Scientist: What kind of surface does the binder cover on this target, the nucleoid-associated protein HY679_04980 from Chloroflexota?

Colleague: A largely helical one, where leucines, methionines and alanines form a greasy patch, with glutamines and charged residues among them. All the structures and outcomes we discuss are computed, and none has been tested in the laboratory.

Scientist: Here is the target sequence: MARGRGPRMPGNPGGGGGNLMAKLAKAQEEMAKTQEALAHERVQVSAGGGAVTVVISGAQRVQSVTVSPELLASGDAEMVGDILVAAINEAIEKSQILAAERLQAVTGGLGLPGM

And here is the starting binder: SNFNLFVFLFFVKIVIKIAREELEKEVKKRLKEDGEDSDEEIEELPKEDYEAFLYRIKRMYKRLKRNQ

How do they fit together?

Colleague: The binder has two helices, and the first makes the initial contacts. Its F3, F6, V7, F10, F11, I14, V15 and I18 form a hydrophobic stripe that meets target residues including L24, M31, L38, L103 and L112. Each design is compared with the parent sequence, meaning the best one so far.

Scientist: What does V15→I do in the first helix?

Colleague: It is predicted to be deleterious. Binder V15 rests against target L24, and with isoleucine the complex can no longer be modelled with confidence. The substitution adds only one carbon, so the space here may already be filled.

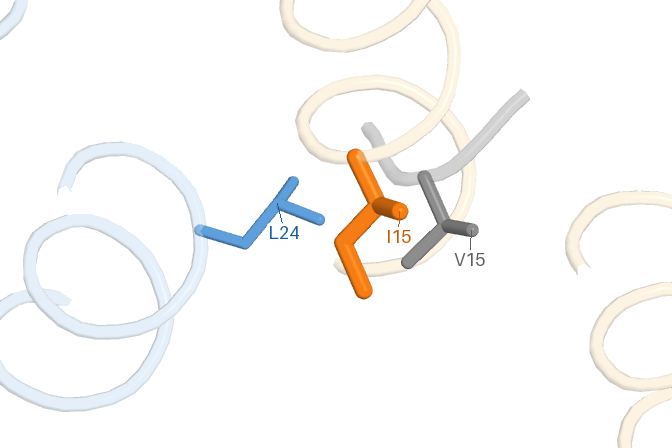
V15→I beside target L24, with the old side chain in gray, the new one in orange and target residues in blue. In every panel, a dashed line is a polar contact in that particular model; only those that persist from model to model count as bonds in the text.

Scientist: And M60→F, in the second helix?

Colleague: That comes out ahead in the prediction and becomes the parent sequence. The methionine has no consistent contact with the target, whereas the phenylalanine lies against target M31. Binder D49, R56 and R63 also gain contacts, with target L20, A25 and A32 respectively. A rigid aromatic ring suits a methionine partner, and it probably helps seat the second helix on the target.

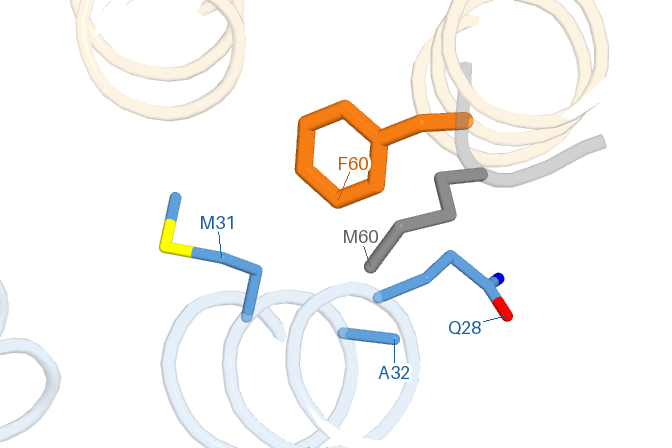
M60→F with target Q28, M31 and A32, the old binder superimposed on the new pose.

Scientist: How does R56→I fare?

Colleague: It is predicted to be strongly beneficial, and it joins F60 in the parent sequence. Arginine touches target L24 and A25, while isoleucine keeps L24 and exchanges A25 for Q28. Binder R63 gains a salt bridge with target E29, though binder A52 loses its contact with target M21. A compact hydrophobic side chain likely covers this leucine better than a long, flexible one whose charged tip needs water.

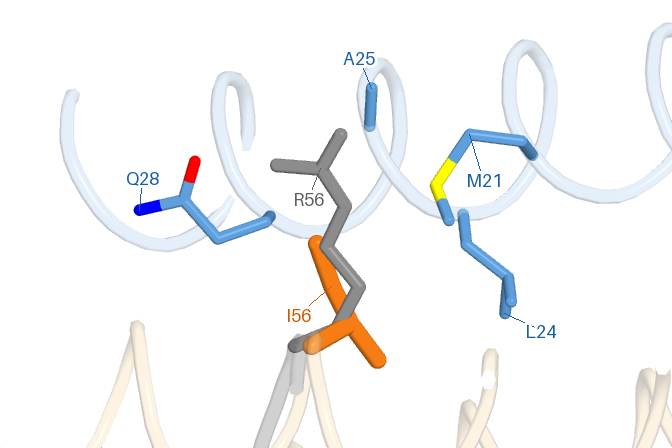
R56→I among target M21, L24, A25 and Q28.

Scientist: What about F60→L?

Colleague: It comes out far behind in the prediction, so F60 stays. In the parent sequence the ring meets target Q28, M31 and A32, but leucine makes no lasting contact. The binder settles differently: its D49 and F53 lose target L20, and F53 also loses L24, although the first helix picks up contacts. Since methionine also fails to engage here, the ring's size and shape seem to matter beyond hydrophobicity alone.

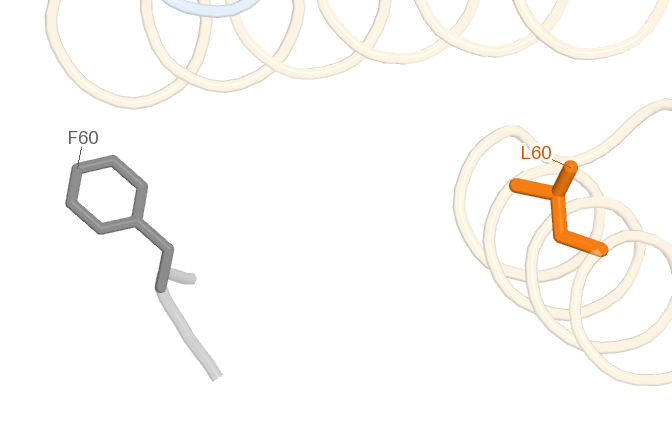
F60→L, with the old binder superimposed on the new pose and no target residue near enough to be drawn.

Scientist: What happens with E21→F in the first helix?

Colleague: The substitution is predicted to be deleterious and is dropped. The glutamate only grazes target G111 and L112, while phenylalanine reaches target P113, and binder E22 gains contacts, including a salt bridge with target K23. But binder I14, K17 and I18 lose their contacts with target L110, L112 and K23, respectively. The gains at the edge apparently do not repay the disturbed packing nearby.

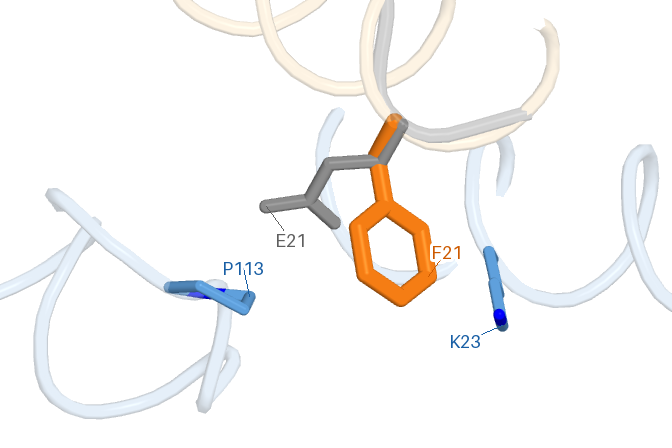
E21→F with target K23 and P113, the old binder superimposed on the new pose.

Scientist: And A52→E, in the second helix?

Colleague: It comes out behind in the prediction. Alanine lies just within reach of target M21 and L24. Glutamate brushes those, along with target G17 and L20, without forming a firm contact. These slight changes don't establish a cause, though the longer side chain may fit poorly, and its charge has no partner among those residues.

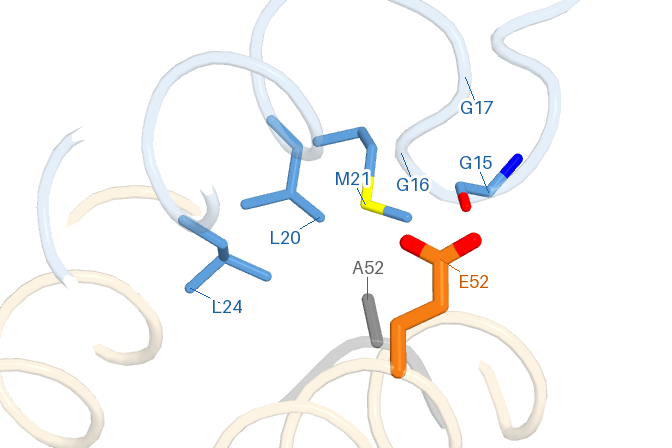
A52→E near target G17, L20, M21 and L24.

Scientist: How about A52→W at the same position?

Colleague: That is also predicted to be deleterious, and alanine is retained. Tryptophan turns the faint contact with target M21 into real packing, and binder E22 reaches target L20, but binder I56 loses target Q28. With a charged and an aromatic replacement both falling behind, the simplest inference is that this position favors a small side chain.

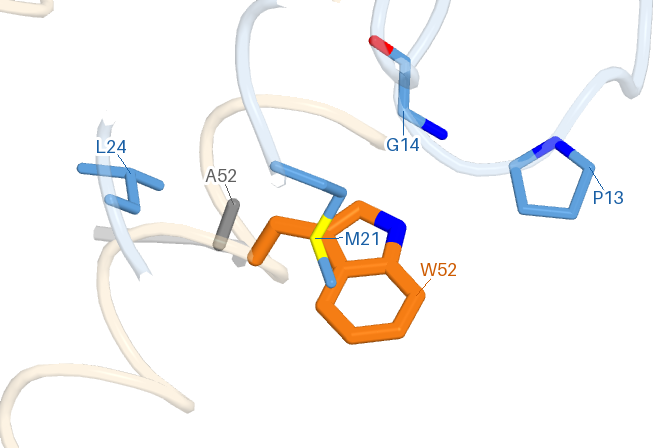
A52→W near target P13, G14, M21 and L24.

Scientist: What is the prediction for I18→E?

Colleague: Strongly deleterious. Binder I18 nestles among target K23, L24 and L112, and with glutamate there is no reliable placement of the binder. The target's lysine might look like a salt-bridge partner, but much of its side chain is hydrocarbon. Together with the leucines, it probably makes a site where burying a negative charge is costly.

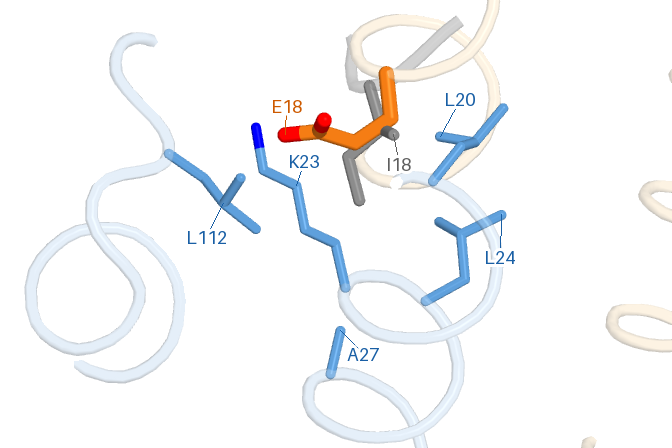
I18→E among target L20, K23, L24, A27 and L112.

Scientist: How does V15→M compare with the parent sequence?

Colleague: It falls behind in the prediction, so valine remains. Methionine still touches target L24, and binder E22 gains contacts with target L20 and K23. However, binder I14 loses target L110, binder F53 loses target L20, and the salt bridge between binder R63 and target E29 disappears. Both isoleucine and methionine are larger than valine, which suggests that extra bulk here upsets the fit.

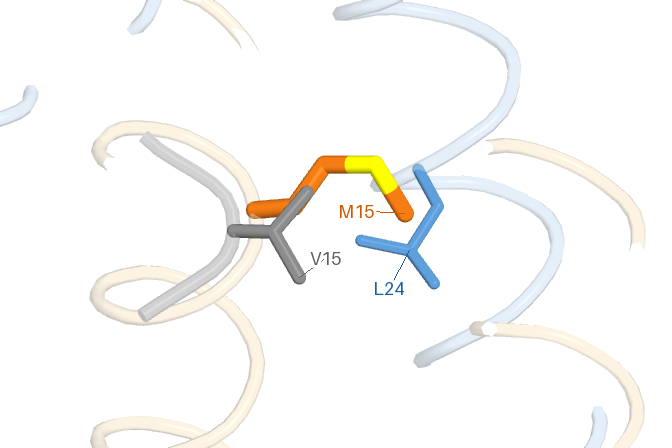
V15→M beside target L24.

Scientist: What does R63→Y do in the second helix?

Colleague: It is predicted to be beneficial and is carried forward with I56 and F60. Arginine forms the salt bridge with target E29 and lies against target A32. Tyrosine gives up the bridge, keeps the packing, and hydrogen-bonds to the backbone of A32 and to target Q35. Binder R59 also gains a hydrogen bond to target Q28. A ring tipped with a hydroxyl can serve both the nonpolar and polar parts of this patch, which plausibly outweighs an ion pair that competes with water.

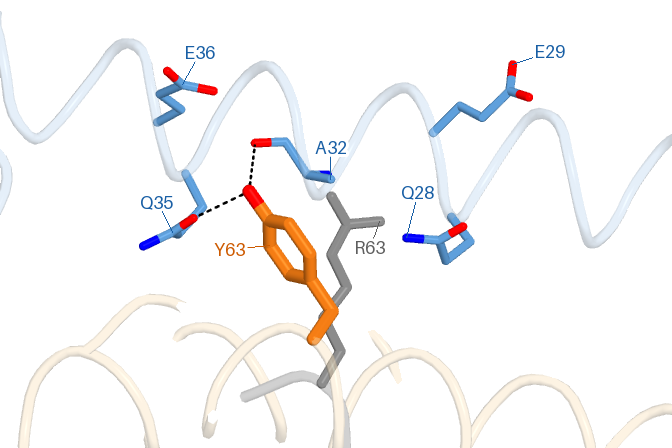
R63→Y with target Q28, E29, A32, Q35 and E36.

Scientist: And V7→D, in the first helix?

Colleague: That design comes out far behind in the prediction. Valine sits against target Q35, while the aspartate version yields no trustworthy arrangement of the complex. Although glutamine is polar, the contact it has here is nonpolar packing. Aspartate breaks the binder's hydrophobic stripe with a charge and is also a poor helix former, and either could contribute.

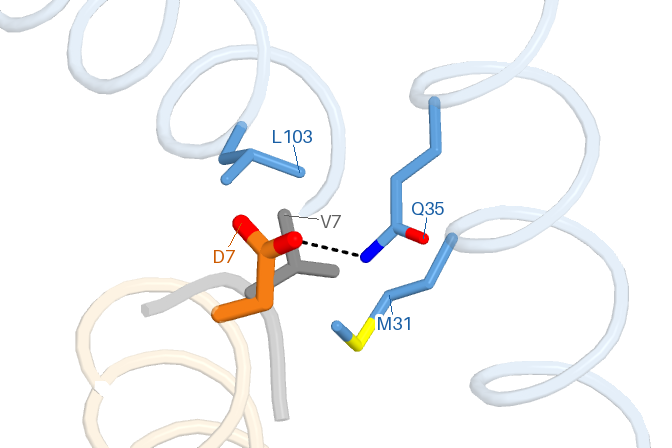
V7→D near target M31, Q35 and L103.

Scientist: What about D34→G?

Colleague: It is predicted to be neutral, and the parent sequence is unchanged. This position is in the binder's first helix, and neither aspartate nor glycine makes a persistent contact with the target. Removing the side chain therefore seems to cost the interface little.

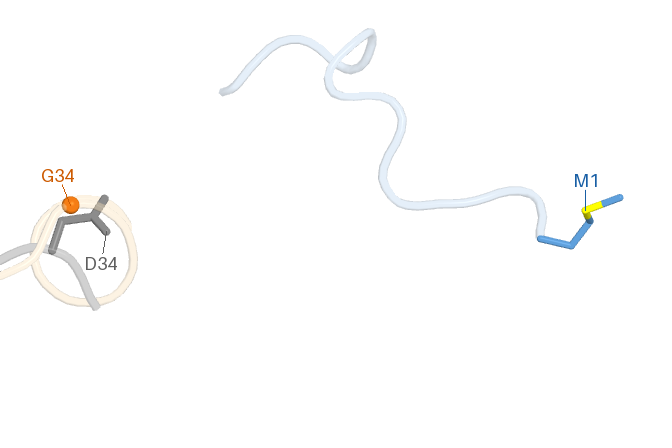
D34→G, shown with target M1.

Scientist: And N67→Q, near the binder's C-terminus?

Colleague: It comes out about level in the prediction and is not adopted. Both asparagine and glutamine only skim target Q35. The substitution keeps the amide and lengthens its reach by one carbon, which creates no firmer interaction.

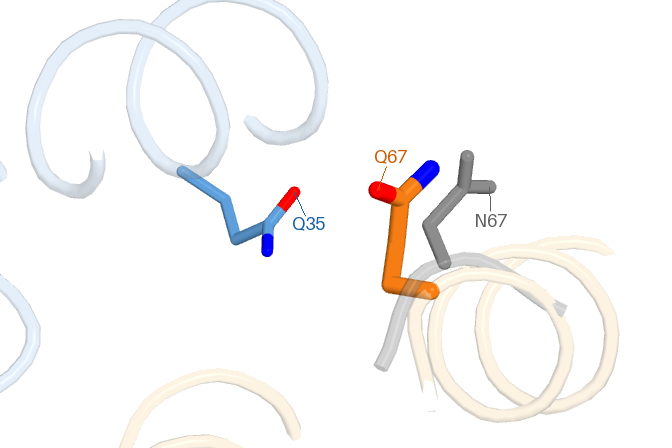
N67→Q beside target Q35.

Scientist: How does F11→Y fare?

Colleague: It is predicted to be strongly deleterious. Both rings lie against target A27, Q28 and M31, so the changes show up elsewhere. Binder N4 and F6 gain contacts with target Q35 and A100, but binder V7 loses Q35, and binder I56 and R59 both lose target Q28. The added hydroxyl may crowd a tight site, or be buried without a partner, and so disturb its neighbors.

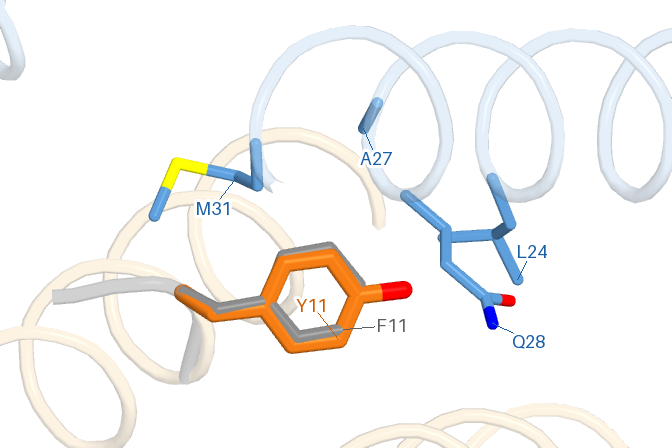
F11→Y among target L24, A27, Q28 and M31.

Scientist: What does E33→A do?

Colleague: It is predicted to be neutral, so the glutamate stays. Like its neighbor D34, binder E33 has no regular contact with the target, and alanine adds none. Its charge appears to matter little to the modelled interface.

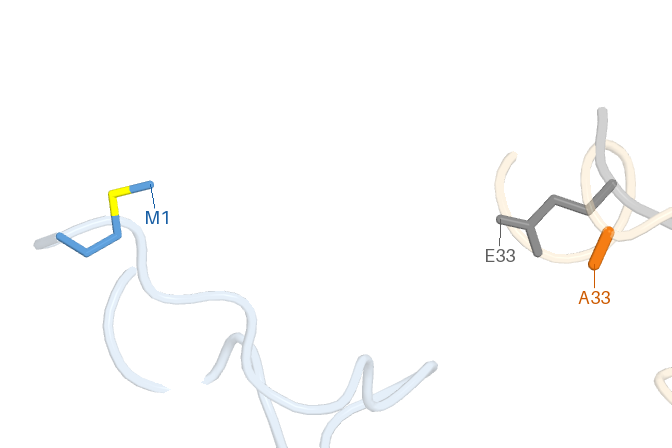
E33→A, shown with target M1.

Scientist: And F53→R, in the second helix?

Colleague: It lands far behind in the prediction. Phenylalanine covers target L20 and L24, whereas arginine keeps no stable contact and the binder moves. Binder N4 and E22 gain contacts, but binder D49 loses target L20, and binder I56 and R59 lose target Q28. The leucines offer nothing to a positive charge, and the ring probably anchors this part of the helix.

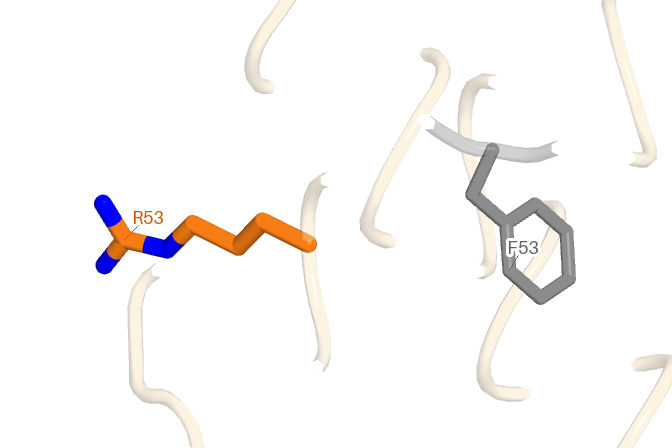
F53→R, with the old binder superimposed on the new pose and no target residue near enough to be drawn.

Scientist: Which design is best overall?

Colleague: The one combining R56→I, M60→F and R63→Y, all in the second helix. It comes out far ahead of the start in the prediction, with a confidently modelled interface. Its sequence is: SNFNLFVFLFFVKIVIKIAREELEKEVKKRLKEDGEDSDEEIEELPKEDYEAFLYIIKRFYKYLKRNQ

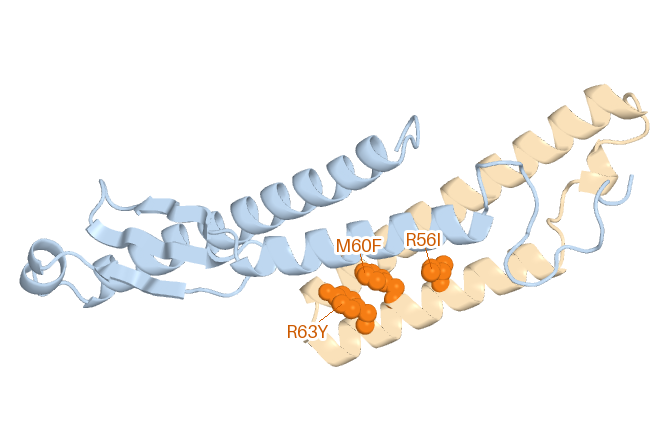
The whole final complex, with the target in pale blue, the binder in pale orange and the side chains that differ from the start as orange spheres.

Scientist: So what does this target want from a binder?

Colleague: The predictions favor two helices that both engage its hydrophobic surface. On the binder's first helix, they favor nonpolar V7 and I18, and phenylalanine over tyrosine at position 11. F3, F6, F10 and I14 also contribute packing, though they are never varied. On the second, they favor F53 over the target's L20 and L24, a compact hydrophobe at 56, an aromatic ring at 60 against target M31, and tyrosine at 63 to hydrogen-bond with target A32 and Q35.

Binder positions 33, 34 and 67 tolerate the substitutions tried. The predictions disfavor charges at binder positions 7, 18, 53 and 56, larger side chains at 15 and 52, and phenylalanine at 21, where new contacts come at the expense of existing packing.